Designing a minibinder against a TonB C-terminal domain

The target is a TonB C-terminal domain-containing protein from Betaproteobacteria, and the binder is a 78-residue miniprotein. All structures and binding outcomes here come from computer prediction, not from laboratory measurement.

Target sequence: MLYAEAWARKIQLNMTFDMVREAAQKPHTDPLVTVAIRSDGSVESVTFVRPSGVPELDAAIRRIVQSQAPYPPFPPGLARDYDVVEIRRTWFFDMAVRLY

Starting design: MNEPEAKRALREVIDLVRRYNEGGRDPAILDEAHEKSVAVVRVLGLPVYPDILRSPSGRSKLVLAVENEEHYQAVLAQ

The predicted pose of the binder on its target:
């Protein structure tokens, strides 16, 4: 499936480091986040499987994801059988936002 | 981890995906597949991540998210 990696690349490219820089300098864990995207590109949910331990950083992650909605709709082949993708990634905040 | 070990880990991820889809969709399988895929990405440089597709009925399918067709073919070769 190609959709999820295109989504992750969009987040990484459109992310301004200033939105998270101050919060990311605090000691934190690397949060594991599931973002559910509907077939029309709207956000269904943002779920912290493992939160960062820094509420301001977690809030910034939600804002990043929600502010870039709507995402591209599913291509027809994907939309035929599925209406939601759940994209689970760990977020790293070294010198930039990286999703793994 | 060396390259042969990482290729074995990739085959294990593929097997975990099958077990999830053929079984009871155990969340522990998803967690293990994700952890192994991170290790595979670091060693092989192959970004392959287990993600969920949900049907309108609510039934889920675990799939491997890939960056392009070349990476998809590399997964199939395992």
């Amino acid at each position: 499936m190609l959709y999820a990696e295109a989504w992750a690349r969009k987040i990484q490219l459109n992310m301004t480091f200033d939105m998270v820089r101050e919060a990311a300098q605090k000691p934190h864990t690397d949060p594991l986040v599931t973002v559910a995207i509907r077939s029309d590109g709207s956000v269904e949910s943002v779920t912290f499987v493992r939160p960062s331990g820094v509420p301001e950083l977690d809030a910034a992650i939600r804002r990043i994801v929600q502010s870039q909605a709507p995402y591209p709709p599913f291509p027809p082949g994907l939309a035929r059988d599925y209406d939601v993708v759940e994209i689970r990634r760990t977020w790293f905040f070294d010198m930039a936002v990286r999703l793994y | 981890m060396n390259e042969p070990e990482a290729k074995r880990a990739l085959r294990e991820v593929i097997d975990l995906v099958r077990r999830y889809n053929e079984g009871g969709r155990d969340p522990a399988i998803l967690d293990e597949a994700h952890e192994k895929s991170v290790a595979v990405v670091r060693v092989l440089g192959l970004p392959v991540y287990p993600d969920i597709l949900r049907s309108p009925s609510g039934r889920s399918k675990l799939v491997l998210a890939v960056e392009n067709e070349e990476h998809y073919q590399a997964v199939l070769a395992q």

The binder's first strand pairs with a target strand, with I52 and R54 making backbone hydrogen bonds to target E86, D83 and V84. Its second strand runs past target M1, and its second helix lies against target L32 and R88. Each trial modifies the template, the best design so far, and is compared with it. Substitutions are always in the binder, and target residues are labelled as such.

1. The substitutions are D31->L, P47->R, D51->N and L53->E. D31 and D51 form salt bridges with target R88 and R89 respectively, P47 grazes target E5, and L53 packs against target M1, L78, Y82 and V85. This mutant is predicted to be strongly affinity-reducing. Both salt bridges vanish, and E53 keeps only target L78 and Y82. Removing two charge pairs while placing a carboxylate in a hydrophobic patch probably explains the loss.

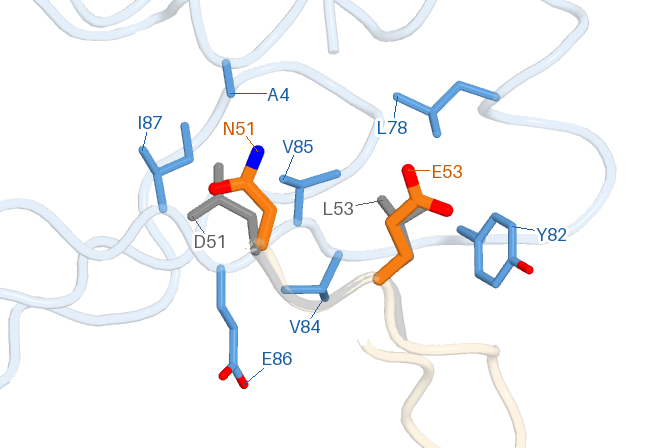
L53->E and D51->N near target L78, Y82, V85 and I87, with old side chains gray, new ones orange and target residues blue. In every panel, a dashed line is a polar contact in that particular model; a bond that most other predictions lack is treated as absent in the text.

2. Next come Y49->E, R54->L and L64->M. Y49 rests on target E5, R89 and Y100, R54 forms salt bridges with target E44 and E86, and L64 bonds through its backbone to target M1. The predicted affinity falls far below the template's. The model cannot place this variant reliably, so its contacts are unknown, but leucine cannot replace the charge pairs of R54.

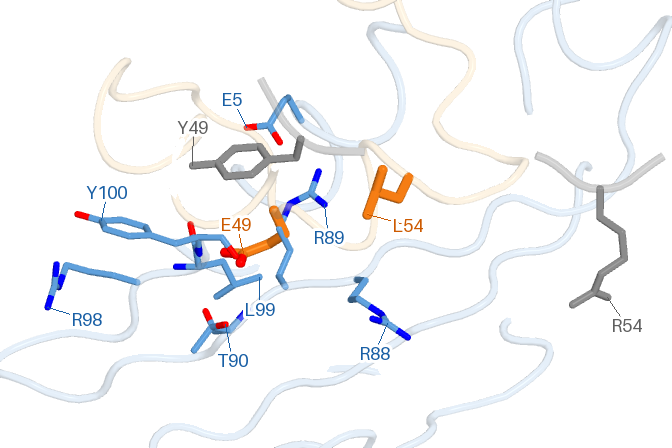
R54->L and Y49->E laid onto the template's pose, with target E5, R89 and Y100 drawn.

3. This trial combines Y49->W, S55->R, V63->W and E67->Q. Y49 sits as before, S55 skims target D81 to D83, V63 touches target M1, and E67 pairs with target R9. The binder's modelled hold loosens. R55 gains a hydrogen bond to target Y82, but Q67 loses the salt bridge, W49 leaves target E5, and L53 leaves target M1. The bulky tryptophans may disturb the existing packing.

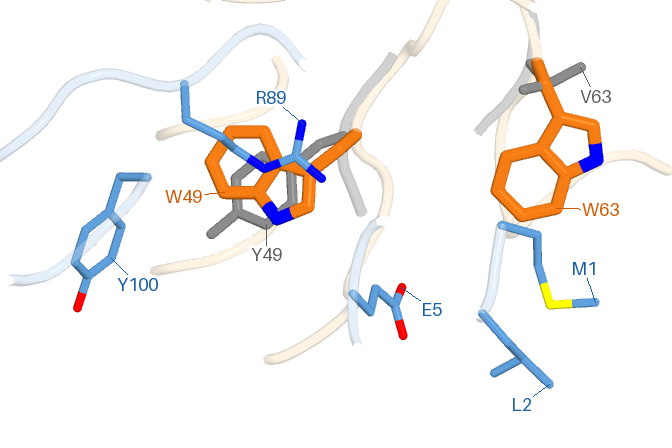
Y49->W and V63->W beside target M1, E5, R89 and Y100.

4. V66->A, E67->Y and N68->I alter the end of the second strand and the following loop. V66 makes a backbone hydrogen bond with target M1, E67 pairs with target R9, and N68 brushes target L2. The computed effect is affinity-reducing. The backbone bond and salt bridge both go, and neither Y67 nor I68 finds a lasting partner, suggesting that hydrophobic bulk offers little in this loop.

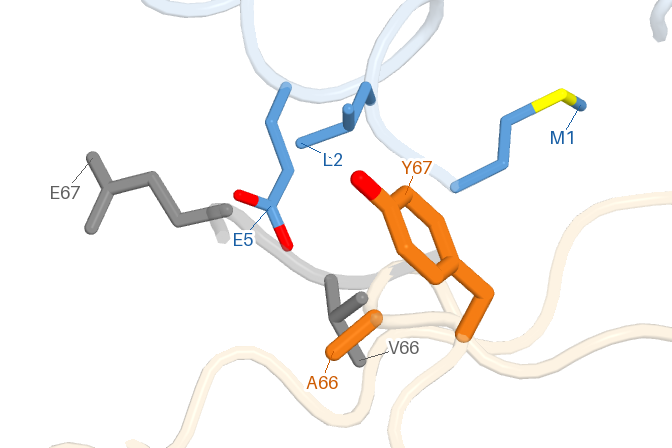
E67->Y and V66->A near target M1, L2 and E5, with the old binder laid onto the new pose.

5. Here the substitutions are L30->F, Y49->K, L64->I and A65->Y. L30 touches target R88, Y49 lies on target E5, R89 and Y100, L64 bonds to the backbone of target M1, and A65 makes only glancing contacts. The expected affinity roughly equals the template's, and the template stays. K49 pairs with target E5 but also approaches the like charge of target R89. Y65 packs on target M1, L2 and E5, while I64 loses the backbone bond. Gains and losses may cancel.

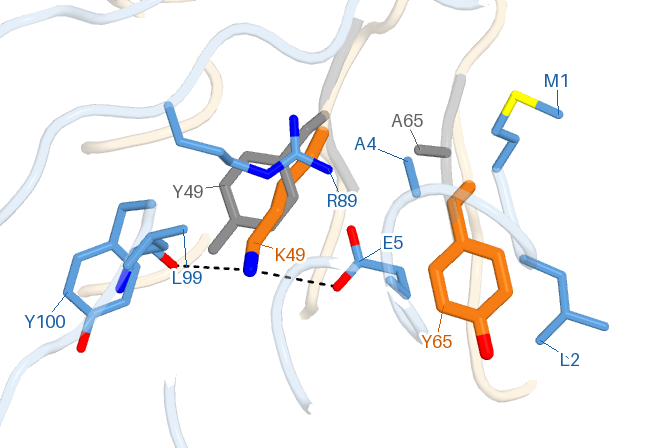
Y49->K and A65->Y with target M1, L2, E5 and R89.

6. We turn to H34->N, L53->N, R54->W and K61->M. H34 packs on target L32 and R88, L53 occupies the hydrophobic patch, R54 bridges target E44 and E86, and K61 leans on target Y82. The predicted hold loosens greatly. No dependable arrangement emerges. A polar residue at 53 and an uncharged one at 54 plausibly mismatch both neighbouring sites at once.

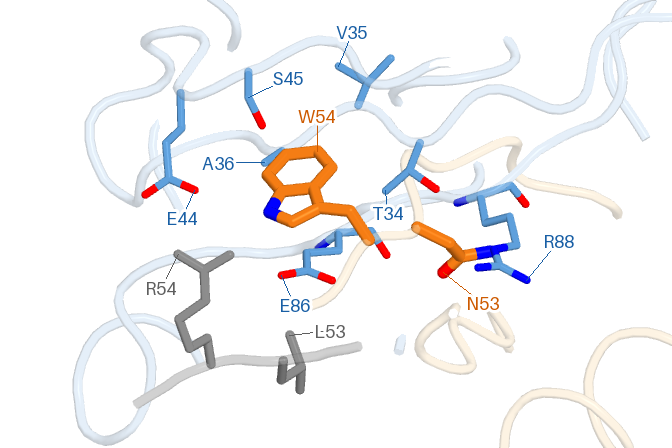
R54->W and L53->N laid onto the template's pose, with target E44, E86 and R88 drawn.

7. The set is L30->M, Y49->K, R54->E and V66->Q. L30 contacts target R88, Y49 target E5, R89 and Y100, R54 target E44 and E86, and V66 target M1. The prediction classes this mutant as strongly affinity-reducing, and leaves its position on the target uncertain. Since K49 appears without net cost in trial 5, the likelier culprit is E54, which would face two other glutamates.

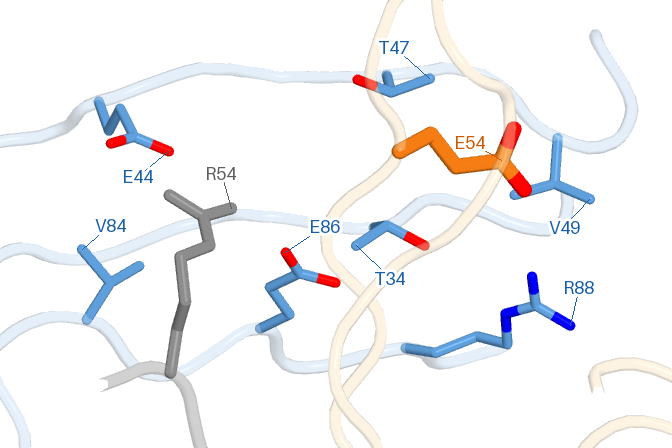
R54->E laid onto the template's pose, near target E44, V84 and E86.

8. Now consider P56->A, S60->R, K61->R and A74->S. P56 rests on target D83 and K61 on target Y82, while S60 and A74 have no stable contacts. The computed affinity exceeds the template's, so all four substitutions are carried forward. R60 adds a salt bridge to target E86, R61 stays on target Y82, and R42 now reaches target F92. A56 loses most of its contact, and S74 makes none. The added charge pair is a plausible cause, though it is not tested alone.

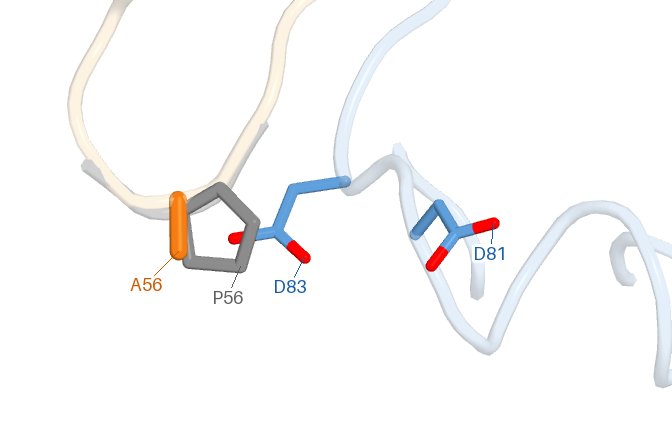
P56->A next to target D81 and D83.

9. The new template receives H34->Y, R42->F and A65->L. In this design H34 packs on target L32 and R89 and hydrogen-bonds to target T90. R42 lies on target F92 and Y100, and A65 on target M1 and E5. The modelled hold weakens. Y34 adds hydrogen bonds to the target backbone, but F42 misses target F92, V38 leaves target Y100, and L65 disengages. The lost packing may outweigh the new bonds.

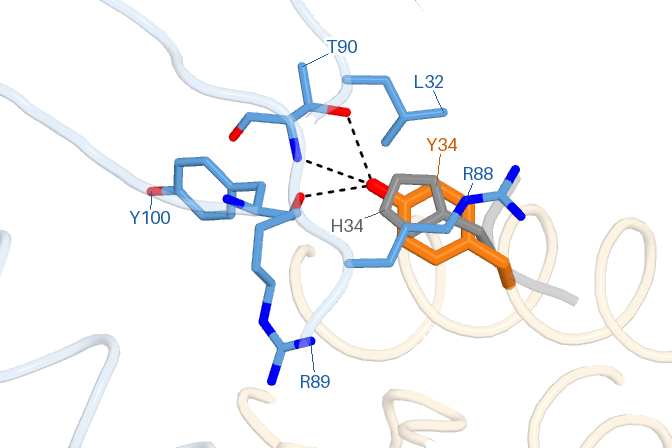
H34->Y among target L32, R88, T90 and Y100.

10. H34->F, Y49->M, L53->P and R61->K are tried together. H34 bonds to target T90, Y49 lies on target E5, R89 and Y100, L53 fills the hydrophobic patch, and R61 touches target Y82. The predicted class is strongly affinity-reducing. The model settles on no trustworthy complex. Proline suits strands poorly, and at 53 it may distort the pairing made by its neighbours I52 and R54.

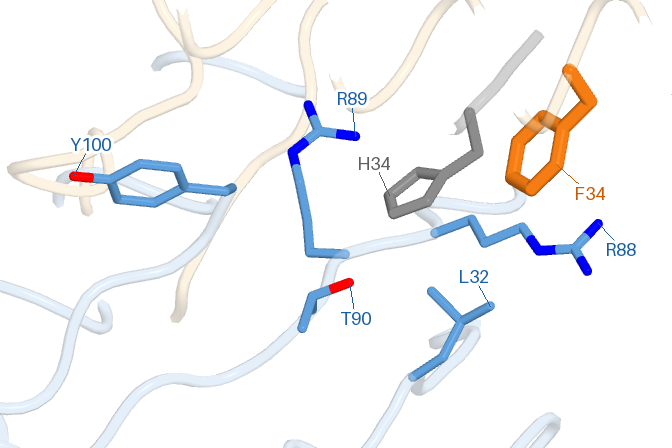
H34->F laid onto the template's pose, near target L32, R89 and T90.

11. The substitutions are H34->Y, R54->W, A56->K and E67->W. H34 bonds to target T90, R54 pairs with target E44 and E86, A56 grazes target D83, and E67 pairs with target R9. The expected affinity trails the template's by a wide margin. Y34 and K56 add hydrogen bonds, and W54 preserves the strand pairing. However, the salt bridges from 54, 60 and 67 all disappear, suggesting that backbone pairing needs the support of matched charges.

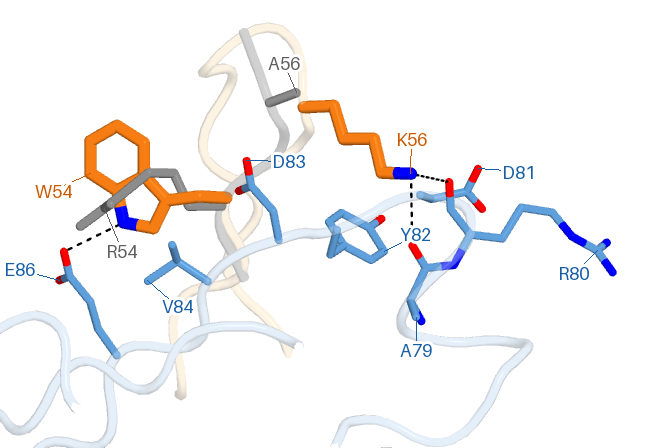
R54->W and A56->K along target D81, D83, V84 and E86.

12. This variant carries H34->F, Y49->K, A65->Y and Q73->R. H34 bonds to target T90, Y49 and A65 both touch target E5, and Q73 has no regular partner. The predicted hold slackens. F34 cannot make the hydrogen bond and also leaves target L32. K49 forms no salt bridge this time, Y65 packs on target M1 and L2, and R42 loses target F92. Poorer seating of the helix may be responsible.

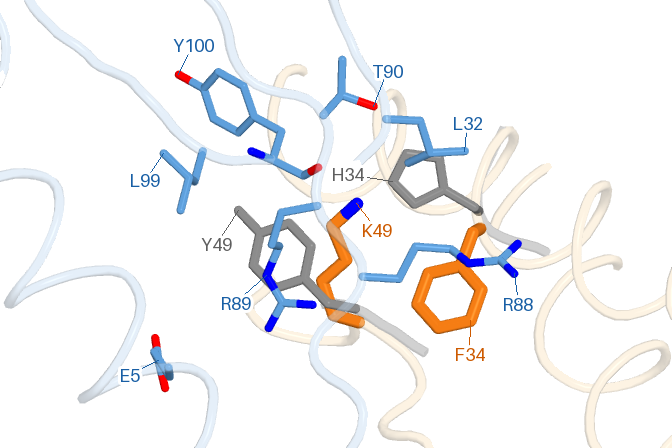
Y49->K and H34->F with target E5, L32, R89, T90 and Y100.

13. Next are V41->I, P50->V and A65->Y. V41 only just reaches target Y100, P50 in the first strand has no consistent contact, and A65 packs on target M1 and E5. The model classes this mutant as strongly affinity-enhancing, and it becomes the template. I41 packs on target Y100, V38 gains target F92, and D51 bonds to the backbone of target M1. Y65 keeps alanine's partners. V50 merely brushes target R89, so any benefit may come from valine's preference for strands. Y65 brings no net gain in trials 5 and 12, so the credit stays with the combination.

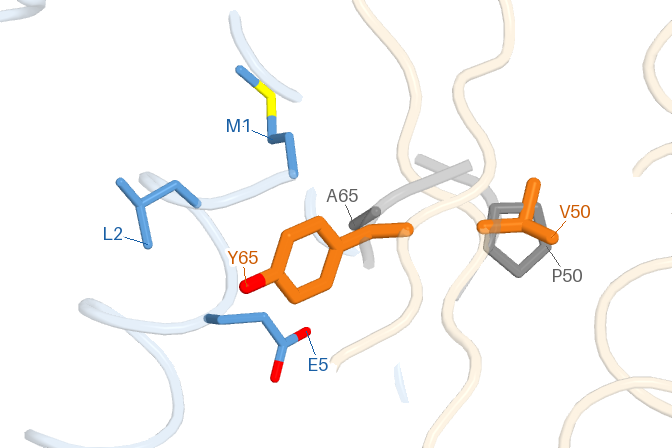
A65->Y and P50->V near target M1, L2 and E5.

14. We now apply Y49->L, L53->Y and R60->N. Y49 spans target E5, R89 and Y100, L53 contacts target M1, L78, Y82 and V85, and R60 pairs with target E86. The computed affinity lies far below the template's. L49 retains only target Y100, Y53 loses target M1, and N60 makes no salt bridge. The helix also sheds packing. Side-chain shape seems to matter at 49 and 53, beyond simple hydrophobicity.

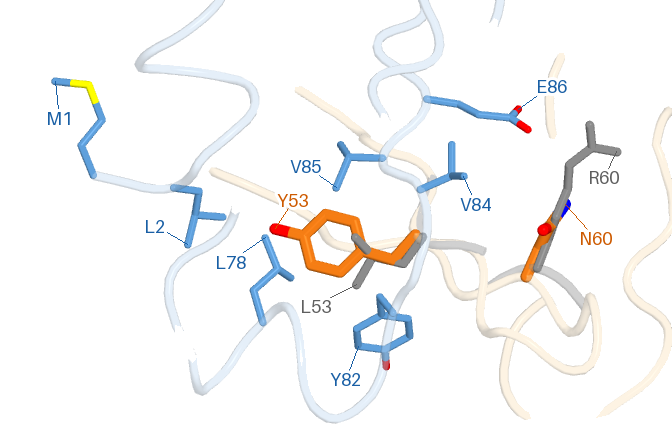
L53->Y and R60->N with target M1, L78, Y82, V85 and E86.

15. The trial joins D51->W, R54->A and R60->Q. D51 pairs with target R89 and bonds to target M1, while R54 pairs with target E44 and both arginines with target E86. The expected hold loosens sharply, and no credible binding geometry is found. All these salt bridges become impossible, and tryptophan may also crowd the space around target M1 and A4.

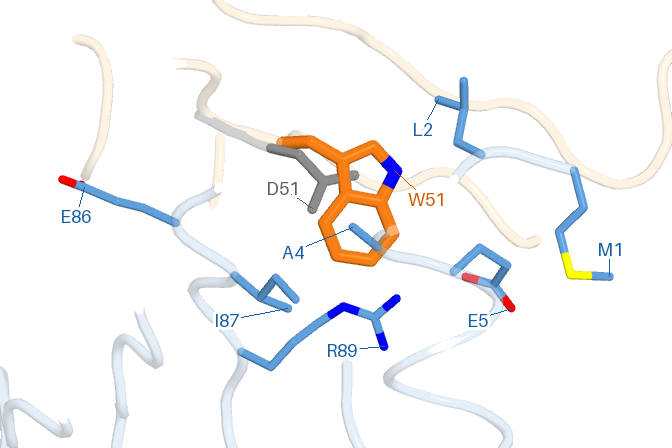
D51->W amid target M1, A4, E5 and R89.

16. Here we have D31->E, E35->N and A56->L. D31 pairs with target R88, E35 has no persistent contact, and A56 skims target D83. The prediction is approximately affinity-neutral, and the template is kept. E31 loses the salt bridge, N35 remains unengaged, and L56 packs on target D83. Either these changes offset each other or these positions contribute little.

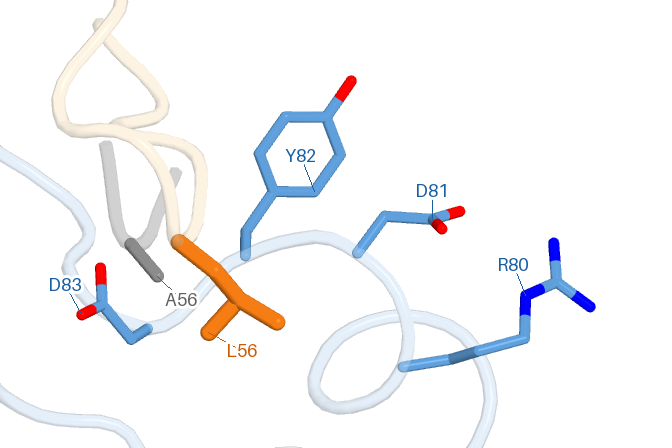
A56->L beside target D81, Y82 and D83.

17. V50->P, A56->P, R60->S and R61->K restore starting residues. V50, A56 and R61 lightly touch target R89, D83 and Y82 respectively, and R60 pairs with target E86. The predicted affinity trails the template's. P56 regains packing on target D83, but the salt bridge from 60 goes, V38 leaves target F92, and D51 leaves target A4. This fits useful roles for R60 and V50 without separating them.

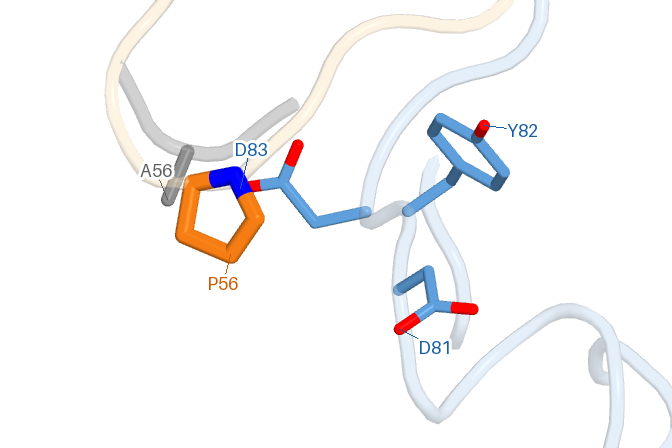
A56->P beside target D81, Y82 and D83.

The best design is that of trial 13, which carries V41->I, P50->V, P56->A, S60->R, K61->R, A65->Y and A74->S. Its interface is modelled with confidence, and it is predicted to bind far better than the starting design.

Final design: MNEPEAKRALREVIDLVRRYNEGGRDPAILDEAHEKSVAVIRVLGLPVYVDILRSASGRRRLVLYVENEEHYQSVLAQ

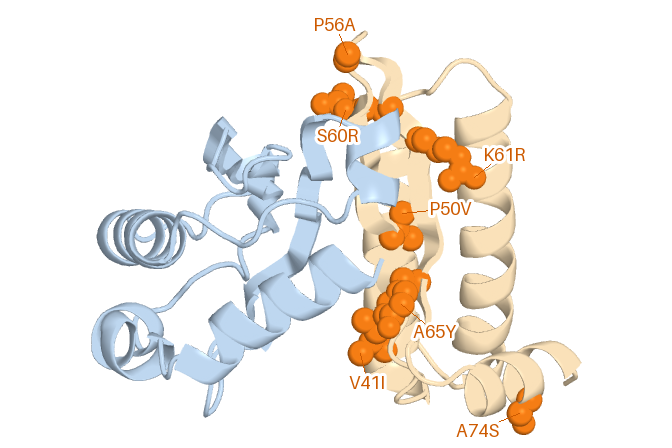
The final complex, with the target pale blue, the binder pale orange and side chains that differ from the start as orange spheres.

What does this target want from a binder? The predictions favor an uninterrupted strand paired with target D83 to E86, bearing side chains matched to their surroundings. That means aspartate at 51 for target R89, leucine at 53 for target M1, L78, Y82 and V85, and arginine at 54 for target E44 and E86. Every variant altering one of these three is predicted to bind far worse, though always alongside other substitutions.

Around this core, the predictions favor arginine at 60 for target E86, glutamate at 67 for target R9, and tyrosines at 49 and 65 for packing near target E5. On the helix, they favor histidine at 34 against target L32 and T90, with V38, I41 and R42 covering target F92 and Y100. Positions 31, 35 and 56 appear more tolerant. They disfavor proline in the pairing strand, polar or bulkier residues at 53, and trading the central salt bridges for hydrophobic bulk.